# Antibody Fv variants against a fluoroacetyl-CoA thioesterase

The starting design was an antibody Fv that sat across a β-sheet face of fluoroacetyl-CoA thioesterase from Bacillota. All structures and binding outcomes described here were predicted by computation, not measured.

Target sequence: MEELKVGTSFEKKFFVNKEDTALALGSGGEAVLATPRLVAWMENTAFEGVETTQPDNSTTVGTFIELKHLSASPVGVEIRIKATLVSIEKRALNFDIDAWDSVEKIGEAIHQRFIVDKARFNEKVAKKLETNL

Starting design: VH: EVQLVQSGAEVKKPGESLKISCKGSGYTFTLYYVGWVRQMPGKGLEWMGMIFPGNSQTYYSEKFKVQVTISADKSISTAYLQWSSLKASDTAMYYCARIRFNISEGSGYWGQGTLVTVSS VL: DIVMTQTPLSLSVTPGQPASISCRSSQSLLDNNGRNFAHWYLQKPGQSPQLLIYETSNRVSGVPDRFSGSGSGTDFTLKISRVEAEDVGVYYCMQFHDLLFTFGQGTKVEIK

A model of the two together, with the target as the first chain:
């Protein structure tokens, strides 16, 4: 079983399609990669990277992300994302996440995920419906 | 605005203890490393070590590992560099810097420096 | 530890002329994704160091385009296409990989 270590990196590639643009998502007027979509891809990279290290009853949930979106990317380009685990504090996992298109670095983020028990987490979330009823 | 503000200049004698500080503001202090760099008079930059304030994990250059202690108080967003017994050879400018583990624009923030003078 | 060796250690340049600074690492700084962990700092007289270029060739926002970085593996170069008076100071190459920082010796750039 592979152990989580500070300095371990996880990488994914994504392609910018029309549905990934600020125009399509309503986050802006231009047909370029939307900032919230880049955030989602960065989180996905960190999530999938560590999910394979979790026992079946555990997962991670995102608790913080701070992104600087440095450059716009057009439809039809590839985005490469690298999430590096930079610190572990009990159940808190901290990441540096970087993104590039084919030309340059387009974003950098810091991100925190928390290891949770799936059943207990879902029970706690479901309990919010009880206070509405 | 990200800022790192260091404590003022110090004039000390050999054998005295010293603790200098670096206060971070304008960012989440516990999510970035704080590094320490020495610059002896007329010399280049030397990395001393760094701390992740969120968990107090430290990493030292082998040269400095037994020479200094790096610590942080996350409740006041402050990192420290400390000597138990100063030597004349510790006379230098000391900088703190915010370090993003992957060097990038987020690693461009430095304190103003603390001049430490150790002489009899 | 990775050693970073700069040449020259001092450089005197006529205003408007180009300058070039070399940095060699004792180990390859190239990762499996084609990125190089070499970085460049400038320390102007009486100031804290400032990051100019990260990962070999990426200029920090606000750094003039007359500064460019290149290189791969063990050999890296910082070029200033036209040196200006504000460019005087000491230039350091630096690496940070696997929890290790190392600075080069520095290159002092002066105006003739």
């Amino acid at each position: 079983m592979e152990e989580l270590k500070v300095g371990t990196s996880f990488e994914k590639k994504f392609f910018v399609n029309k549905e990934d643009t600020a125009l399509a998502l309503g986050s802006g007027g231009e047909a370029v990669l939307a900032t919230p979509r880049l955030v989602a891809w960065m989180e996905n990279t960190a999530f999938e990277g560590v999910e394979t290290t979790q026992p079946d009853n555990s997962t991670t949930v995102g608790t913080f992300i701070e992104l600087k979106h440095l450059s716009a990317s057009p439809v039809g380009v590839e985005i490469r994302i690298k999430a590096t685990l930079v610190s572990i504090e009990k159940r808190a996992l901290n990441f540096d996440i970087d993104a590039w298109d084919s030309v340059e670095k387009i974003g950098e983020a810091i991100h925190q995920r928390f290891i949770v028990d799936k059943a207990r987490f879902n029970e706690k979330v479901a309990k919010k419906l009880e206070t509405n009823l | 605005e990200v800022q790192l503000v260091q404590s003022g200049a110090e004039v000390k004698k050999p054998g005295e203890s010293l603790k200098i500080s670096c206060k971070g503001s304008g960012y989440t202090f516990t999510l970035y490393y704080v590094g320490w760099v020495r610059q002896m008079p007329g010399k280049g930059l030397e990395w001393m070590g760094m701390i992740f304030p969120g968990n107090s994990q430290t990493y030292y250059s082998e040269k400095f590992k037994v020479q200094v202690t790096i610590s942080a108080d996350k409740s006041i967003s402050t990192a420290y560099l400390q000597w138990s017994s100063l030597k004349a050879s510790d006379t230098a400018m000391y900088y703190c810097a915010r370090i993003r583990f992957n060097i990038s624009e987020g690693s461009g923030y430095w304190g103003q420096g603390t001049l430490v003078t150790v002489s009899s | 530890d990775i050693v970073m060796t700069q040449t020259p250690l001092s450089l005197s340049v006529t205003p408007g002329q180009p300058a070039s600074i070399s940095c060699r690492s004792s180990q390859s700084l190239l990762d499996n994704n084609g990125r190089n962990f070499a970085h460049w700092y400038l320390q102007k007289p009486g100031q804290s160091p400032q990051l100019l270029i990260y990962e070999t060739s990426n200029r920090v926002s606000g750094v003039p385009d007359r500064f460019s970085g290149s290189g791969s593996g063990t050999d890296f170069t910082l070029k200033i296409s036209r040196v200006e008076a504000e460019d005087v100071g000491v230039y350091y190459c630096m690496q940070f990989h696997d929890l290790l920082f190392t600075f080069g010796q520095g290159t002092k750039v002066e105006i003739k």

Antibody residues are marked HC (heavy chain) or LC (light chain), and unmarked residues belong to the target. Numbering is sequential along each chain.

CDR-H3 lay at the centre, where HC Arg100 formed a salt bridge with Asp98, HC Phe101 rested against Val6, Thr84 and Val86, and HC Asn102 hydrogen-bonded to Thr84, Asp96 and Asp98. CDR-H1 and CDR-H2 covered Ile110 and the stretch from Val86 to Glu89, while the light chain reached Glu11, Trp100 and Lys105. Each mutant was made from, and compared with, the best design so far, termed the parent sequence.

## 1. HC Ser104His, HC Glu105Gln, LC Tyr54Arg

Predicted binding was much weaker with these changes, and no reliable pose emerged. HC Ser104 had hydrogen-bonded to Glu108, and the framework residue LC Tyr54 had lain against Lys105. An arginine there may have been repelled by that lysine.

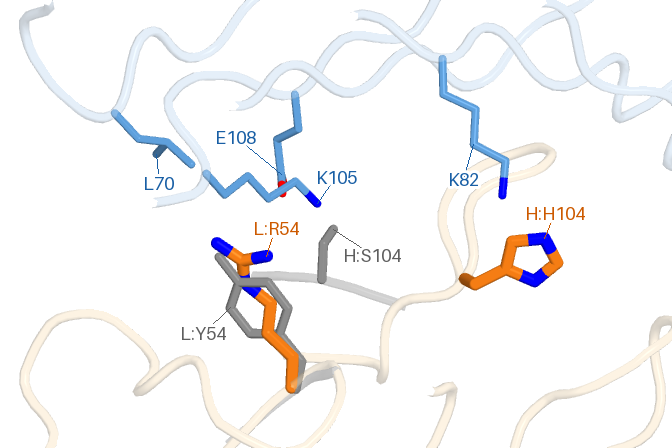
HC Ser104His and LC Tyr54Arg overlaid on the parent pose near Lys105 and Glu108, with old side chains gray, new ones orange and target residues blue. These views use one predicted model apiece and draw its polar contacts as dashes; the discussion ignores those that don't recur across predictions.

## 2. HC Tyr32Phe, HC Phe101Ile, LC Asp31Pro

This mutant ranked far lower and could not be placed with confidence. Phenylalanine lacked the hydroxyl that HC Tyr32 could offer Glu66, while isoleucine reshaped the contact with Val6, Thr84 and Val86. Proline may also have distorted CDR-L1.

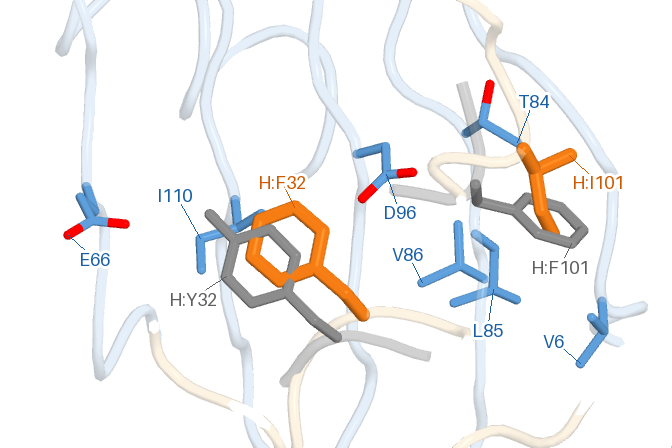
HC Phe101Ile and HC Tyr32Phe with Val6, Glu66, Val86 and Ile110.

## 3. HC Arg100Met, LC Arg35Met, LC Tyr54Asp

The result was a large predicted loss, with no dependable pose. Methionine could not reproduce the salt bridge from HC Arg100 to Asp98, or its hydrogen bonds to the Ile97 and Ala109 backbone. That cost plausibly outweighed any relief from removing the charge of LC Arg35 near Arg80.

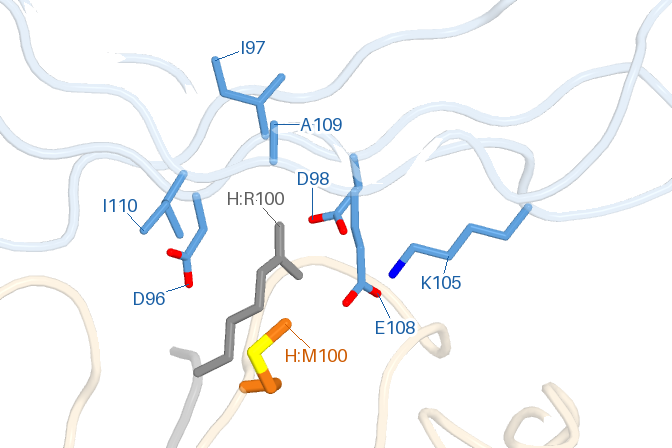
HC Arg100Met overlaid on the parent pose near Asp96, Asp98 and Glu108.

## 4. HC Phe101Val, HC Ser104Asp

The modelled interaction became much weaker, and its geometry uncertain. Valine offered less surface to the patch around Val86. Aspartate replaced a hydrogen-bond partner of Glu108 with a like charge, probably a poor match.

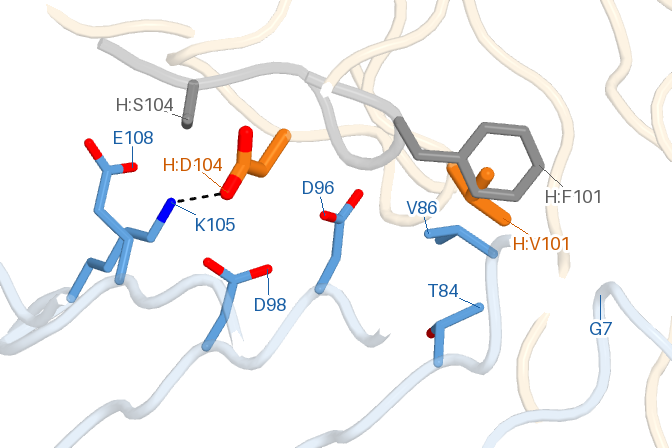
HC Phe101Val and HC Ser104Asp with Val86, Lys105 and Glu108.

## 5. HC Phe101Tyr, HC Asn102Lys, HC Tyr109Asp

These CDR-H3 changes ranked far lower and left the pose unresolved. Tyrosine added a hydroxyl at a largely nonpolar contact, and lysine may have been too long for the site that HC Asn102 occupied by Thr84 and Asp98. HC Tyr109 had only grazed Lys68.

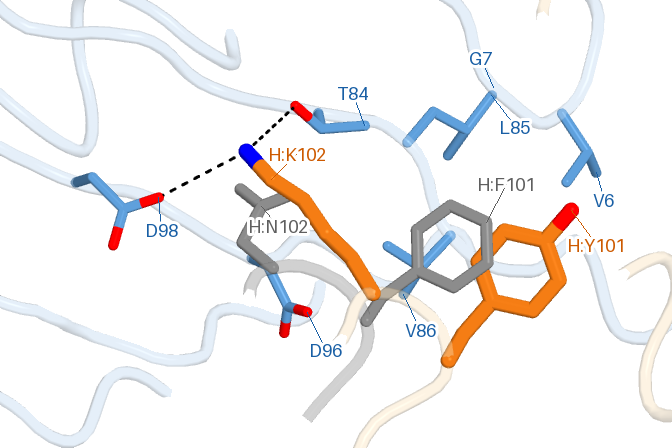
HC Phe101Tyr and HC Asn102Lys with Thr84, Val86, Asp96 and Asp98.

## 6. HC Tyr59Phe, HC Phe101Arg, LC Arg35Glu

Predicted binding was weaker, and the new contacts could not be assigned. Glutamate at LC 35 might have complemented Arg80, but arginine at HC 101 presumably suited Val6 and Val86 poorly. HC Tyr59 had made only marginal contact with Val6.

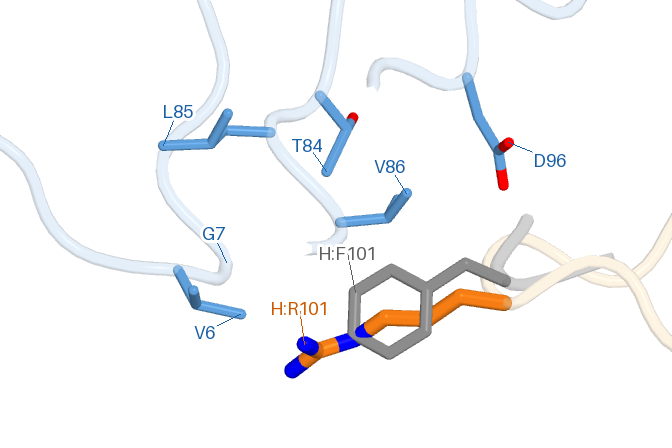
HC Phe101Arg with Val6, Thr84, Val86 and Asp96.

## 7. HC Asn102Ser, LC Phe37Gln

This pair gave a predicted gain, and both changes entered the parent sequence. Serine gave up the hydrogen bonds of HC Asn102 and only brushed Lys82, Thr84 and Asp98. LC Gln37 just reached Lys82, whereas phenylalanine had made no consistent contact.

Elsewhere, HC Arg100 gained a salt bridge with Asp96 while releasing Glu108 and Ala109, HC Ser104 switched from Glu108 to Lys105, and LC Asn33 hydrogen-bonded to Ser9. The benefit may have come from this resettling of the loops, although neither change was tested alone.

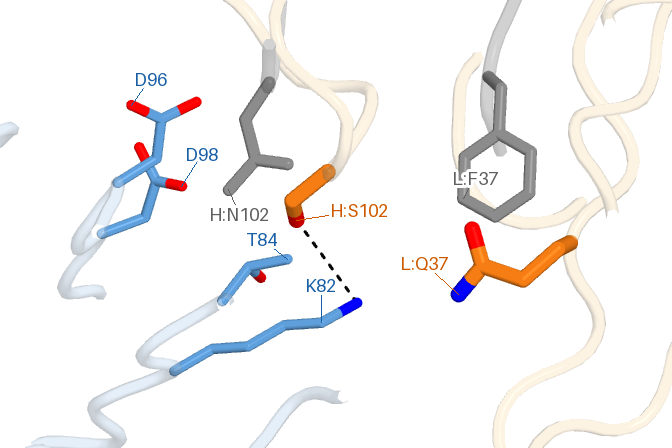
HC Asn102Ser and LC Phe37Gln with Lys82, Thr84, Asp96 and Asp98.

## 8. HC Tyr33Lys, HC Ser102Asp, HC Glu105Gln

The modelled interaction weakened sharply, leaving no trustworthy pose. HC Tyr33 had both packed against Val86 and hydrogen-bonded to its backbone, a dual role that flexible lysine was unlikely to fill. Aspartate at HC 102 also risked repulsion from Asp98.

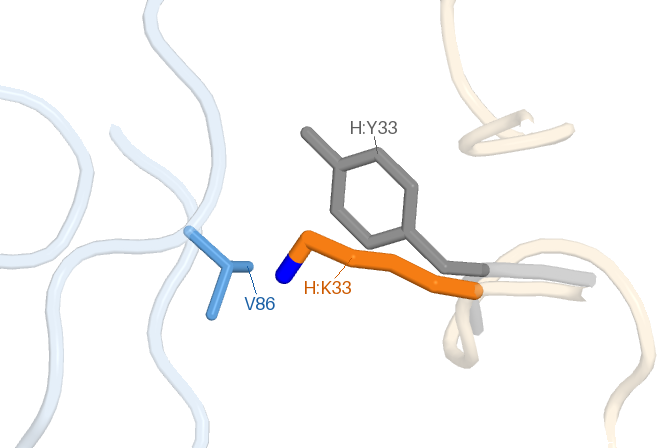
HC Tyr33Lys overlaid on the parent pose beside Val86.

## 9. HC Ser104Asn, LC Asp31Gln, LC Asn33Arg

A large predicted loss followed, and the antibody's placement was uncertain. In the parent sequence, HC Ser104 had hydrogen-bonded to Lys105 and LC Asn33 to Ser9, while LC Asp31 skimmed Lys82. All three replacements were larger and may have crowded these polar contacts.

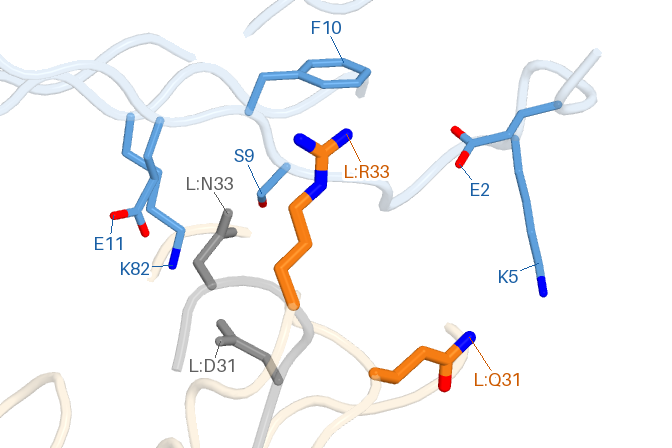
LC Asn33Arg and LC Asp31Gln with Ser9, Glu11 and Lys82.

## 10. HC Thr30Ser, HC Phe101Leu, LC Arg35Tyr

Predicted binding was stronger, and all three changes were carried forward. LC Arg35 had formed a salt bridge with Glu11 but sat close to the like-charged Arg80. Tyrosine gave up that bridge, kept packing against both residues and hydrogen-bonded to Arg80, plausibly turning a repulsion into an attraction.

HC Leu101 retained only Val86 from the wider footprint of phenylalanine, and neither residue at HC 30 made steady contact. Hydrogen bonds to Ser9 and Ser87 were lost, and LC Asp31 approached the like-charged Glu11. No single change could be credited with the gain.

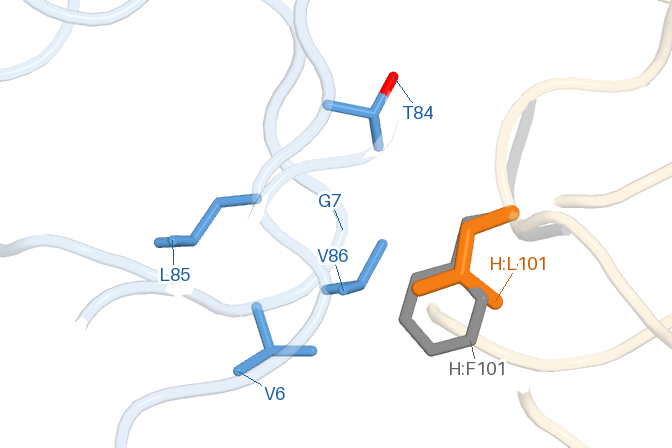
HC Phe101Leu with Val6, Gly7, Thr84 and Val86.

## 11. HC Leu101Ile, LC Tyr35Thr, LC Leu99Ile

This combination ranked far lower than the parent sequence. The isoleucines kept their nonpolar contacts, HC Ile101 with Val86 and now Thr84, and LC Ile99 with Val6. The short LC Thr35, however, lost Arg80 and scarcely reached Glu11, and HC Ser102 parted from Lys82. These losses offered a likely explanation, though β-branching at HC 101 may have contributed.

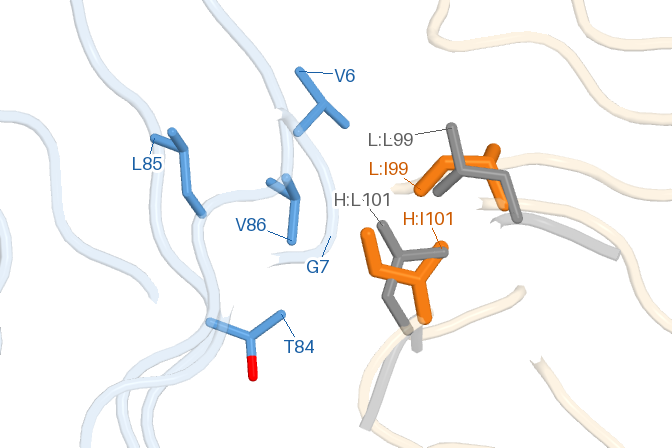
HC Leu101Ile and LC Leu99Ile with Val6, Thr84 and Val86.

## 12. HC Tyr33Val, HC Ser104Asp, HC Glu105Tyr

Here the modelled interaction became far weaker. HC Val33 lost the hydrogen bond to the Val86 backbone and most of the packing. HC Ser104 and the backbone of HC Glu105 had both hydrogen-bonded to Lys105, but neither replacement held a steady contact. Two separate attachment points thus appeared to loosen together.

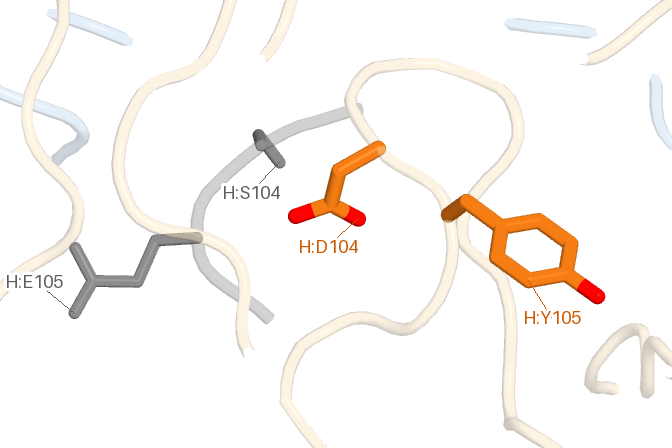
HC Ser104Asp and HC Glu105Tyr, with the parent antibody overlaid on the mutant's pose and no target residue near enough to draw.

## 13. HC Arg98Lys, HC Arg100Gly, HC Gly106Asn

Predicted binding was much weaker, and no convincing pose was found. Glycine removed the side chain that had lain on Asp96 and paired with Asp98. Adding one glycine and removing another may also have reshaped CDR-H3. HC Arg98 and HC Gly106 had touched the target only lightly.

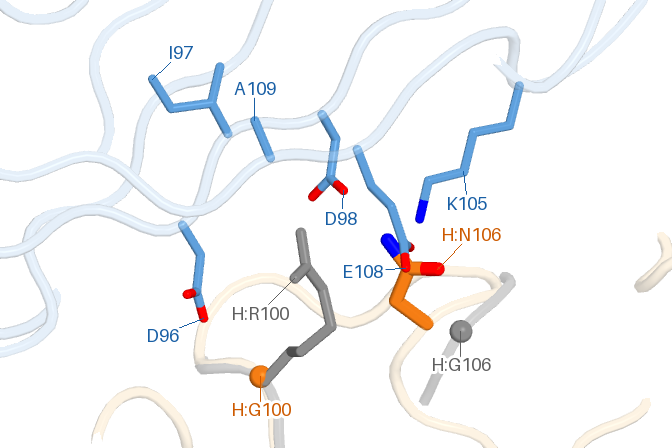
HC Arg100Gly and HC Gly106Asn overlaid on the parent pose near Asp96, Asp98, Lys105 and Glu108.

## 14. HC Ser102Thr, LC Leu99Trp

The two changes produced a large predicted loss. HC Thr102 hydrogen-bonded to Asp96 instead of Lys82, and LC Trp99 stayed on Val6. New contacts formed elsewhere with Phe64, Glu66 and Ile97, but HC Tyr33 and HC Phe52 no longer packed against Val86, nor HC Ser104 against Lys105. Added bulk may have shifted the antibody, although these mixed contacts did not explain the size of the loss.

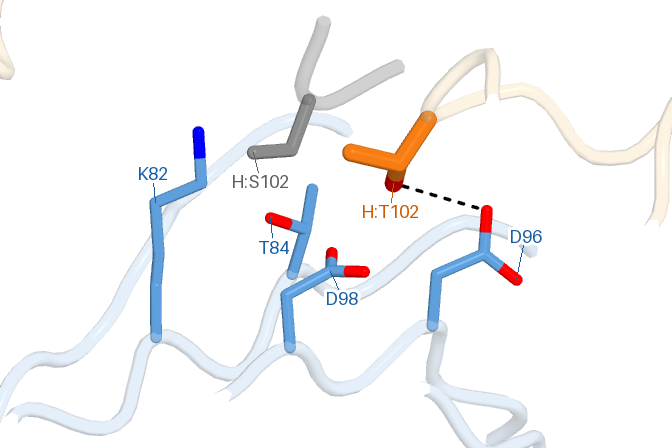
HC Ser102Thr with Lys82, Thr84, Asp96 and Asp98.

## Best design and what the predictions favored

Mutant 10 ranked highest, far above the starting design, with a moderately confident predicted interface. It carried HC Thr30Ser, HC Phe101Leu, HC Asn102Ser, LC Arg35Tyr and LC Phe37Gln.

Final design: VH: EVQLVQSGAEVKKPGESLKISCKGSGYTFSLYYVGWVRQMPGKGLEWMGMIFPGNSQTYYSEKFKVQVTISADKSISTAYLQWSSLKASDTAMYYCARIRLSISEGSGYWGQGTLVTVSS VL: DIVMTQTPLSLSVTPGQPASISCRSSQSLLDNNGYNQAHWYLQKPGQSPQLLIYETSNRVSGVPDRFSGSGSGTDFTLKISRVEAEDVGVYYCMQFHDLLFTFGQGTKVEIK

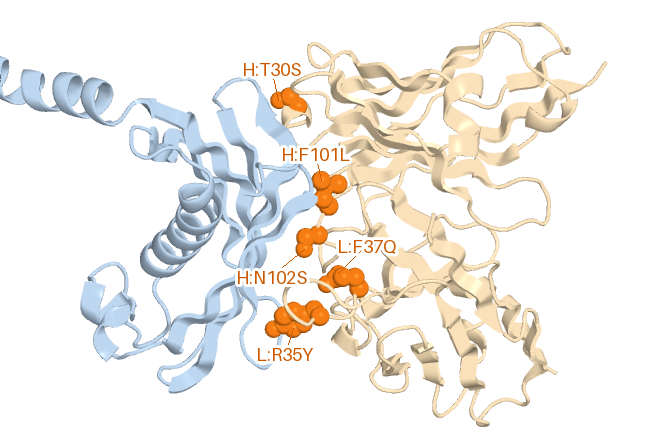
The final complex, with the target pale blue, the antibody pale orange and side chains that differ from the start as orange spheres.

Because every mutant combined changes, preferences at single positions remained inferences. The predictions favored enclosing Val86 with a hydrogen-bonding tyrosine at HC 33, phenylalanine at HC 52 and leucine at HC 101, flanked by HC Leu31 and HC Tyr32 on Ile110 and LC Leu99 on Val6. On the charged part of the sheet, they favored arginine at HC 100 for Asp98, and small serines at HC 102 and HC 104 for Lys82 and Lys105. LC Tyr35 supplied a neutral aromatic partner for Glu11 and Arg80, LC Glu55 paired with Arg80 and Lys82, and LC Tyr54 met Trp100.

The predictions disfavored mutants that removed HC Tyr33 or HC Arg100, shortened LC Tyr35, enlarged either serine, or put a charged, hydroxyl-bearing or β-branched side chain at HC 101.